# Redesigning a minibinder against an MbcA/ParS/Xre antitoxin

Our target is an MbcA/ParS/Xre antitoxin family protein from Marinobacter salarius.

Target sequence: MDEFSKSLSEITGYTDERFHVAAVKAYFDIMNKFQLSTADAYTLIGSPERDVFDAWQRGEEGPRMTVDEMRTVSFLLRIHSALHTLFPDNEQAVAWVHRPNAHFGGKTPLEVMLVGRIEDVQKHLDEKL

Starting binder, our first parent: SILEAALKAIDELVEKAEKRGASYVDELKEVRDIIERYVKAGNDDPEAALKEIMDKFLNDDVSKDGLIAVFDAPEIFEAVLEAQ

Folding the sequences together gives this model.
């Protein structure tokens, strides 16, 4: 077993505290921009311990995001970028997130993301670009 | 080398982002410039290259586009390392 296999997370920088701080800030900025309720934002990030989520929202020190939580932030950043390429006005981007969508069988993109299909929403938006 | 494979991967991401008009094209090009510098110098040190990328973008005012570039870099290195 080589060194790269054992320390992939260290090599990839996911343990960098600045990375986690930036990801948390971005997550709550996106929550704000997409007008997600606190309950939906809590579910979307994977329902961590409540006091952990509250600490992140307040910008306080707390446990670092897991790899899965970081990946969720990555997908949301890309969704935000794609929406603002397609819809320069934030109101239009928000409407898309909350409006029933035929591609998703009449579910809203938010509903699709809340059941863990965030990557599917991201890929659909990339196809529209 | 690992960094040569990473350079090829980031070149492809930049091309795709340009064709789509993505907001983060310039940030991806900055990542490419760092990786390319290591490759041209014969400095096959993926950990150092990644740290330099992280140091470039991760500050108190990092933009969402900068953060996308930060996420792309480790994902590229993971994919290249797994292919080894």
């Amino acid at each position: 077993m080589d060194e790269f296999s054992k320390s992939l997370s260290e090599i990839t920088g996911y343990t960098d505290e600045r990375f986690h701080v930036a990801a948390v800030k971005a997550y709550f900025d996106i929550m704000n921009k997409f007008q997600l309720s606190t309950a939906d934002a809590y579910t979307l990030i994977g329902s961590p311990e409540r006091d952990v989520f509250d600490a992140w929202q307040r910008g306080e020190e707390g446990p670092r995001m897991t790899v899965d939580e970081m990946r969720t932030v990555s997908f949301l950043l890309r969704i935000h970028s794609a929406l603002h390429t397609l819809f320069p006005d934030n109101e239009q981007a928000v409407a898309w997130v909350h409006r029933p969508n035929a591609h998703f069988g009449g579910k809203t993109p938010l509903e699709v993301m809340l059941v863990g299909r965030i990557e599917d929403v991201q890929k659909h938006l990339d196809e529209k670009l | 080398s690992i960094l040569e494979a990473a350079l090829k991967a980031i070149d492809e991401l930049v091309e795709k982002a340009e064709k789509r008009g993505a907001s983060y094209v310039d940030e991806l090009k900055e990542v490419r410039d760092i990786i390319e510098r290591y490759v041209k110098a014969g400095n096959d040190d993926p950990e150092a290259a990644l740290k330099e990328i992280m140091d470039k973008f991760l500050n108190d005012d990092v933009s969402k586009d900068g953060l996308i570039a930060v996420f792309d870099a480790p994902e590229i290195f993971e994919a290249v390392l797994e292919a080894q």

Every structure and every change in binding we discuss comes from computation, not measurement.

## 1. L67V

Here's the takeaway for L67V: predicted binding deteriorates sharply. Leu67, on the binder's fourth helix, rests against the target's Phe19, Ala22 and Leu77. Valine, a carbon shorter, reaches only Leu77, so being hydrophobic is apparently not enough here. We keep leucine.

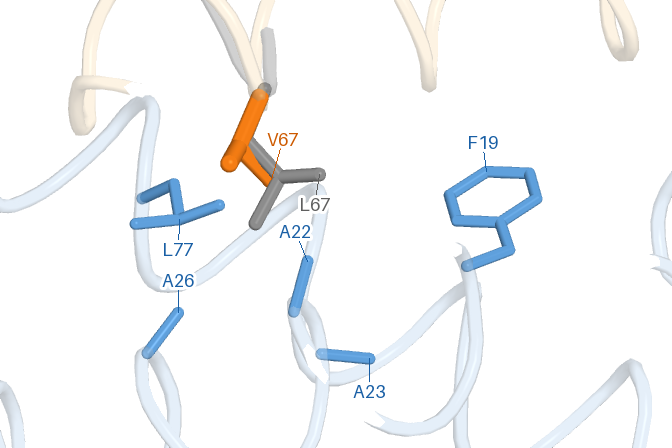
L67V, with the old side chain gray, the new one orange, and target residues including Phe19, Ala22 and Leu77 blue. Each close-up shows one of several predicted models, with close polar atoms joined by dashes; the discussion ignores those that don't recur across predictions.

## 2. I68Q

The predicted effect of I68Q on binding is negative. Next along the helix, isoleucine lies against target Leu77 and Arg78. Glutamine trades that packing for a hydrogen bond to the Arg78 backbone, which probably cannot repay the lost nonpolar contact.

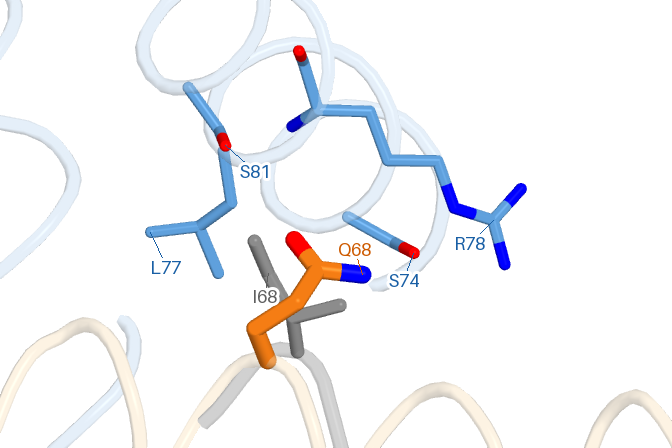
I68Q beside target Leu77 and Arg78.

## 3. S23P+E75R+E78Y

If the binder takes on S23P+E75R+E78Y, we expect its engagement with the target to be badly impaired. Its loop loses a hydrogen bond to target Ser81, and its Tyr78 only grazes target Leu8. Binder Glu75 gives up a hydrogen bond to target Ser74 and a salt bridge to target Arg78, which now faces another arginine. Repulsion is a plausible culprit, but we cannot separate these mutations.

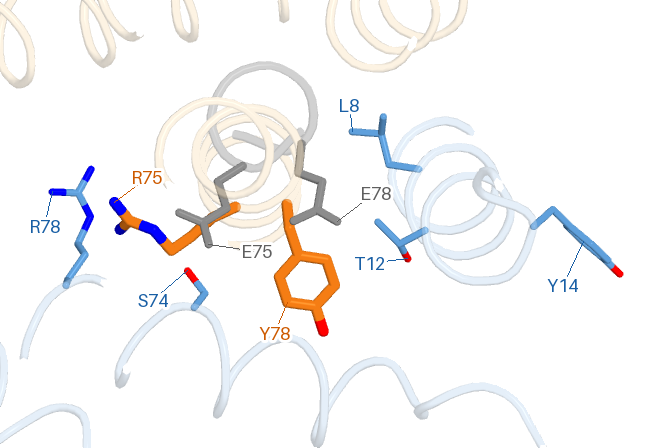
E78Y and E75R with target Leu8, Ser74 and Arg78.

## 4. G21D

Once G21D is in place, the binder is predicted to hold the target much as before. Either residue at this loop position merely brushes target Thr85. We stay with the parent.

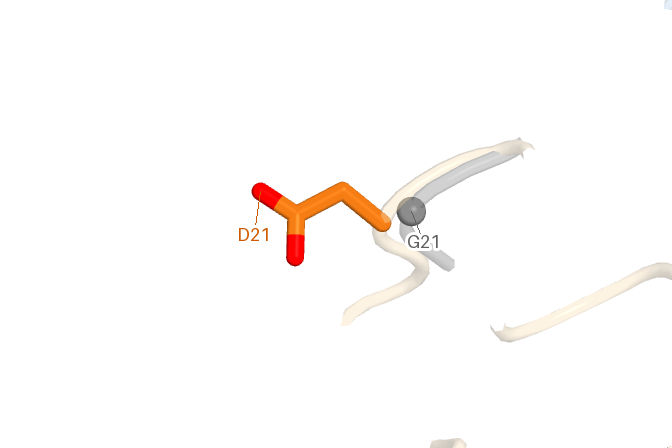
G21D, with no target residue near enough to draw.

## 5. D55N+L58F+K64V

The D55N+L58F+K64V variant is modelled as a much weaker binder than the parent. On the third helix, position 55 swaps its salt bridge with target Arg18 for a hydrogen bond. In the following loop, Phe58 meets target Ala22 instead of Phe19, while binder Val64 loses lysine's bridge to target Asp29. The binder's Leu67 also lets go of target Phe19 and Ala22, so the damage may spread beyond the mutated sites.

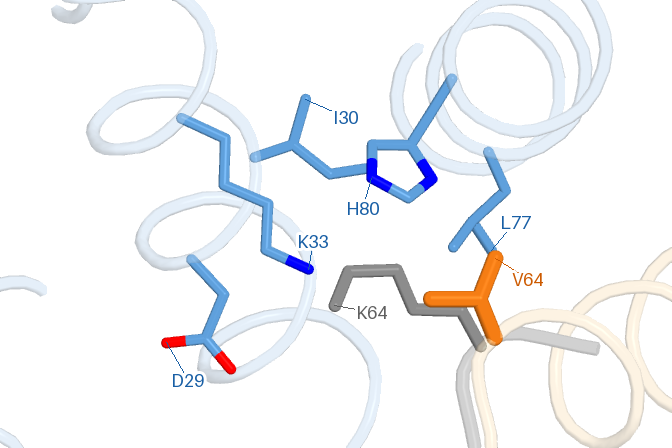
K64V among target Asp29, Lys33, Leu77 and His80.

## 6. S23L+I68W+D72W

With S23L+I68W+D72W, the computed complex seems far more loosely bound. No reliable bound arrangement emerges, so we have no new contacts to read. In the parent, Ile68 and Asp72 both engage target Arg78; perhaps two bulky tryptophans crowd that spot while removing the aspartate's salt bridge.

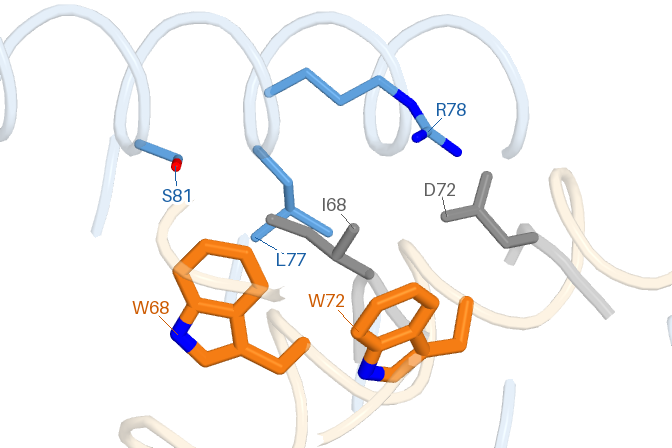
I68W and D72W laid onto the parent's pose, beside target Leu77, Arg78 and Ser81.

## 7. K64E+P74A+E82L

The takeaway for K64E+P74A+E82L is that predicted binding improves greatly. All three sit on the fourth helix. The parent's Lys64 pairs with target Asp29 but lies near the target's positive Lys33. Glutamate turns that like-charge encounter into a salt bridge and hydrogen-bonds to target His80.

Meanwhile, binder Ala74 keeps touching target Tyr14, and binder Leu82 finds new hydrophobic contact with target Leu8. Charge matching and added packing may both help, though neither is isolated. This becomes our parent.

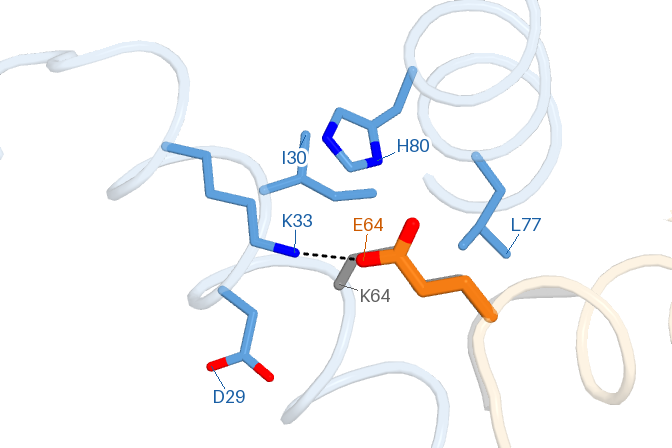
K64E among target Asp29, Lys33 and His80.

## 8. E64H+A74M+F77S

The computed effect of E64H+A74M+F77S on binding is about neutral. Histidine gives up the bridge to target Lys33 but hydrogen-bonds to Asp29, and methionine spreads across target Thr12, Gly13, Tyr14 and Phe19. Position 77 stays at the margin. Gains may offset losses, and the parent stands.

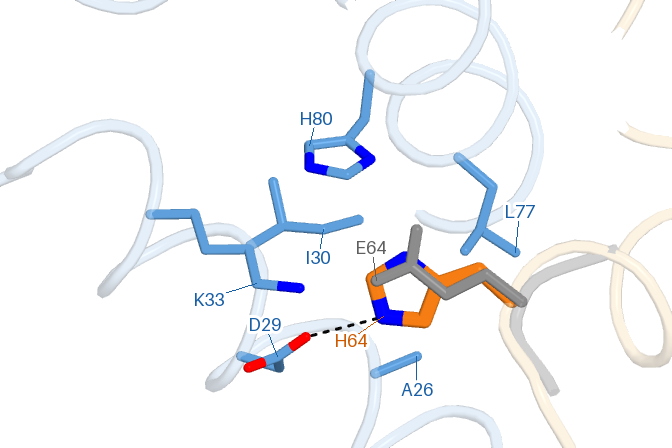
E64H near target Asp29, Ile30, Lys33 and Leu77.

## 9. D26N

If the binder takes on D26N, its engagement is expected to be preserved. Neither side chain makes lasting contact with the target from this spot on the second helix. We leave the mutation behind.

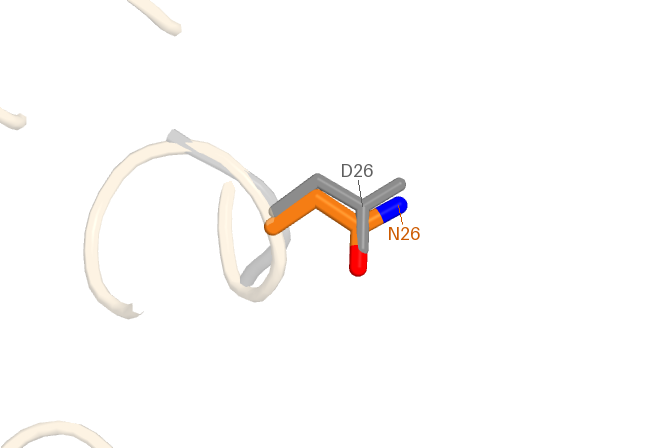
D26N, with no target residue in drawing range.

## 10. R20K+E64T+L67R

Once R20K+E64T+L67R goes in, the binder grips far more loosely in the prediction. On the first helix, Lys20 retains a salt bridge to target Asp126, but binder Thr64 loses glutamate's polar bonds. Binder Arg67 leaves target Phe19 and Ala22, pairing with Asp29 while approaching positive Lys25. As with L67V, losing leucine's packing may contribute.

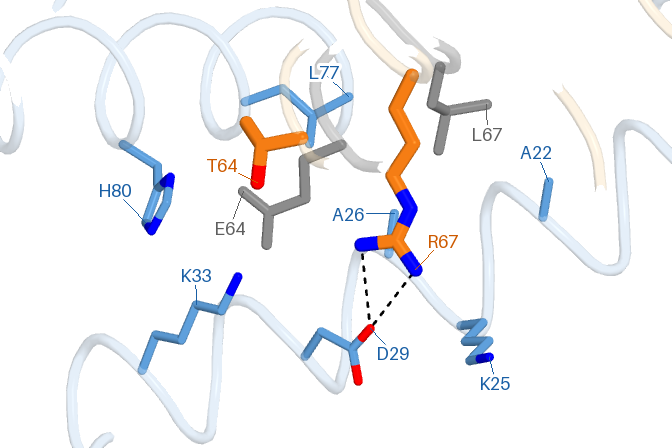
L67R and E64T with target Ala22, Lys25, Asp29 and Lys33.

## 11. D55K

The D55K variant is essentially no different from the parent in predicted binding. You might expect a penalty, since the salt bridge to target Arg18 disappears and lysine finds no steady partner. That bridge seems dispensable, as charge pairs competing with water often are. The parent stays.

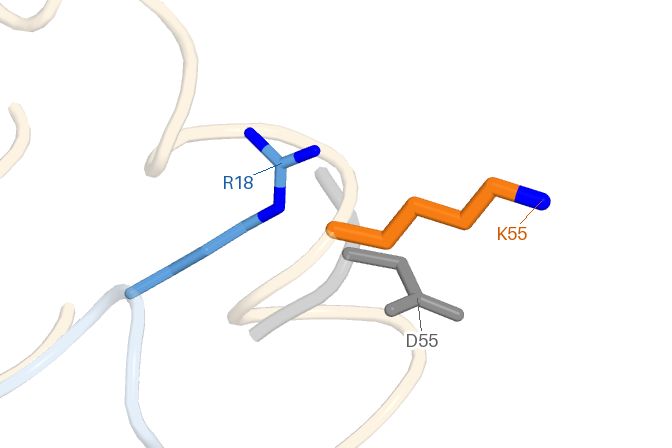
D55K beside target Arg18.

## 12. L58G

With L58G, the modelled complex seems much more loosely bound. This loop leucine covers target Arg18 and Phe19, and glycine has no side chain to do so. Notice that binder Phe71 also loses target Phe19 and Val73, suggesting that leucine supports a wider hydrophobic cluster.

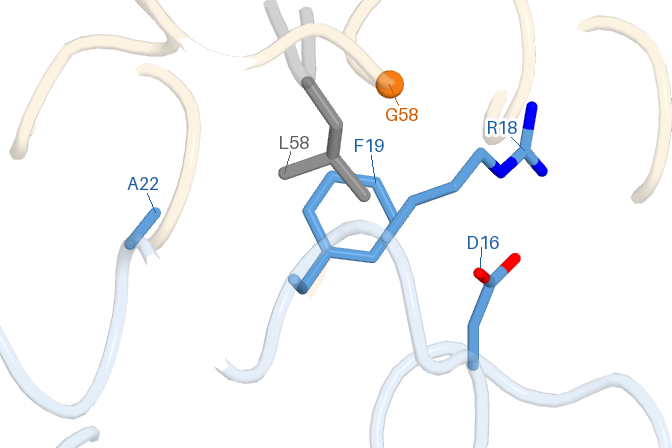
L58G facing target Arg18 and Phe19.

## 13. M54I+I68L+V70I

The effect of M54I+I68L+V70I on predicted binding is negative. Positions 68 and 70 keep their partners, while position 54, on the third helix, shifts from target Gly13 and Phe19 to Asp16. Farther away, binder Ser23 and Tyr24 release target Ser81. Altered shape may matter, but the contacts single out no cause.

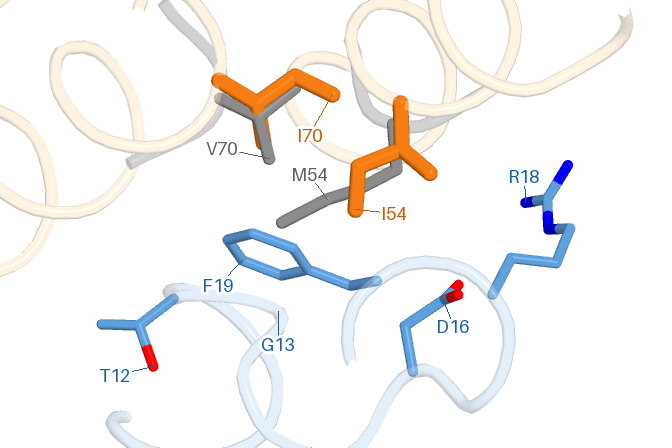
M54I and V70I near target Gly13, Asp16 and Phe19.

## 14. M54E

Give the binder M54E, and its engagement will likely be preserved, according to the prediction. Methionine's packing on target Gly13 and Phe19 goes, and glutamate sits near the target's negative Asp16. Binder Phe71 regains target Tyr14, but the contacts don't really explain this tolerance. We keep methionine.

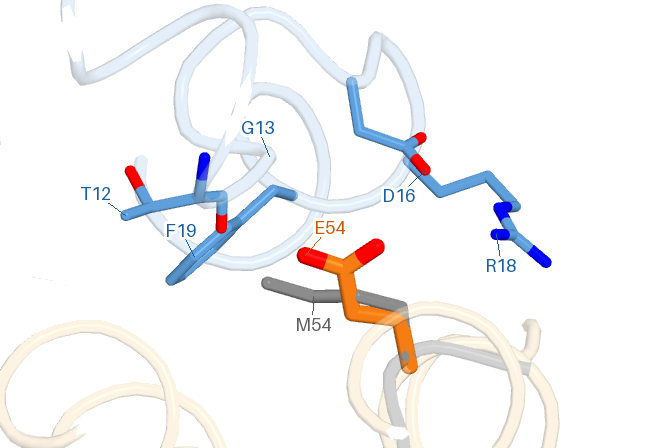
M54E near target Gly13, Asp16 and Phe19.

## 15. L58R

Once it carries L58R, the binder is predicted to bind much more loosely. Arginine still touches target Arg18, but brings a like charge and abandons Phe19. Again binder Phe71 loses target Phe19 and Val73. Since glycine does similar harm without a charge, lost packing is the likelier common cause.

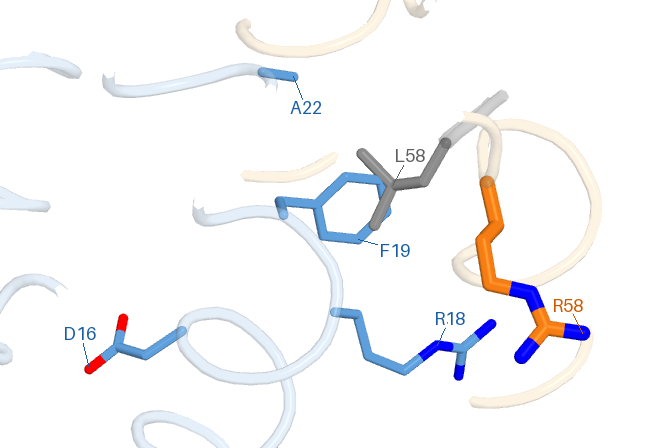
L58R facing target Arg18 and Phe19.

## 16. M54K

The M54K variant is about level with the parent in computed binding. Lysine exchanges methionine's contacts for a salt bridge with target Asp16. Opposite charges thus fare alike here, suggesting that charge at position 54 matters little. Methionine stays.

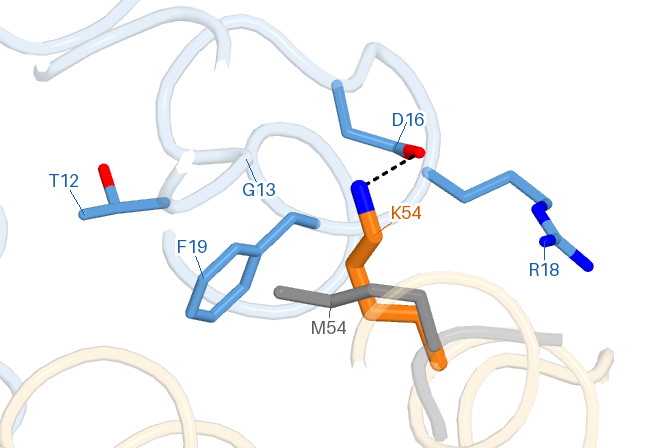
M54K near target Asp16 and Phe19.

## 17. F77I

With F77I, the modelled complex seems more tightly bound. Both side chains, on the fourth helix, only skim target Thr12, so direct contact doesn't explain the gain. Elsewhere, binder Arg20 adds a hydrogen bond to the backbone of target Asp126 and binder Met54 reaches target Asp16, although the hydrogen bond to target Ser81 goes. Perhaps the binder settles differently. This becomes our parent.

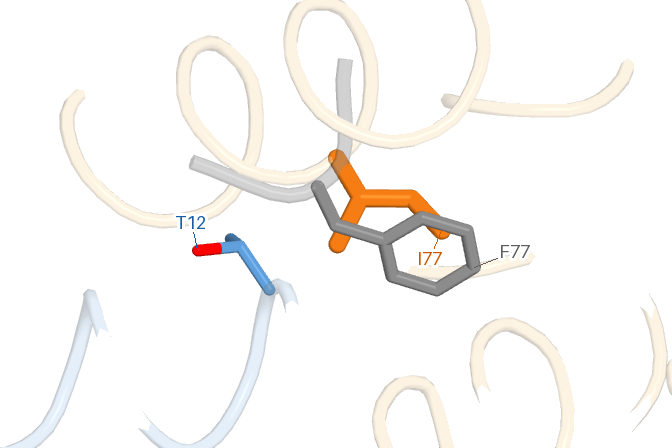
F77I beside target Thr12.

## 18. L50Y+D55E+F71I

Here's the takeaway for L50Y+D55E+F71I: predicted binding falls steeply. Tyrosine keeps contact with target Thr12 and adds a hydrogen bond to its backbone; glutamate retains the bridge to target Arg18. But the parent's Phe71, on the fourth helix, spans target Phe19, Met70, Val73, Ser74 and Leu77, whereas isoleucine reaches only Phe19 and Ser74. Losing the ring is our leading suspect, though it is not tested alone.

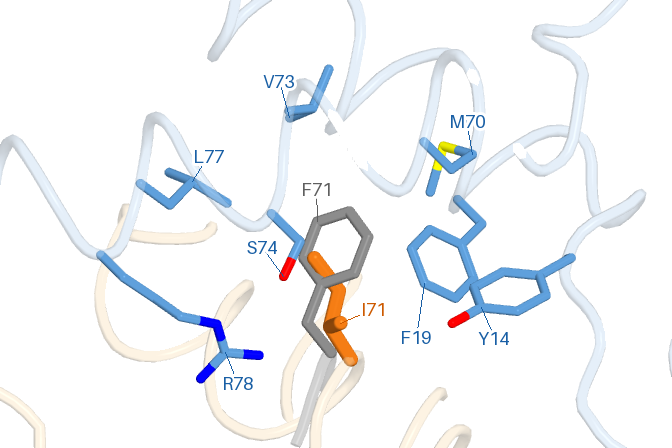
F71I among target Phe19, Met70, Val73, Ser74 and Leu77.

## What this target wants

Our best design carries K64E+P74A+F77I+E82L and is predicted to bind far better than the starting binder.

Its sequence: SILEAALKAIDELVEKAEKRGASYVDELKEVRDIIERYVKAGNDDPEAALKEIMDKFLNDDVSEDGLIAVFDAAEIIEAVLLAQ

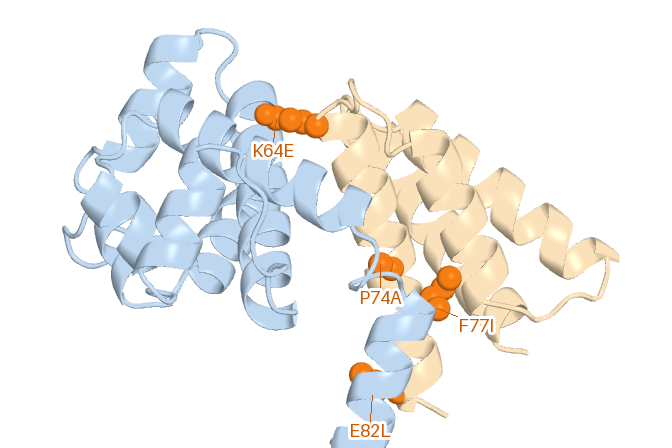
The whole final complex, target pale blue and binder pale orange, with side chains that differ from the start as orange spheres.

So what should you take home? The predictions favor a hydrophobic cluster around the target's Phe19 and Leu77: leucines at binder positions 58 and 67, isoleucine at 68 and probably phenylalanine at 71. They also prefer isoleucine to phenylalanine at 77, for unclear reasons.

Around that cluster, they appear to favor complementary charges, with binder Glu64 facing target Lys33 and binder Asp72 and Glu75 facing target Arg78, along with binder Leu82 against target Leu8. That evidence comes from combined mutations, so hold it more lightly.

Binder positions 21, 26, 54 and 55 tolerate the single mutations we try. What the predictions discourage is shrinking the cluster's side chains or making them polar and, more tentatively, putting positive charge or great bulk beside the target's Arg78.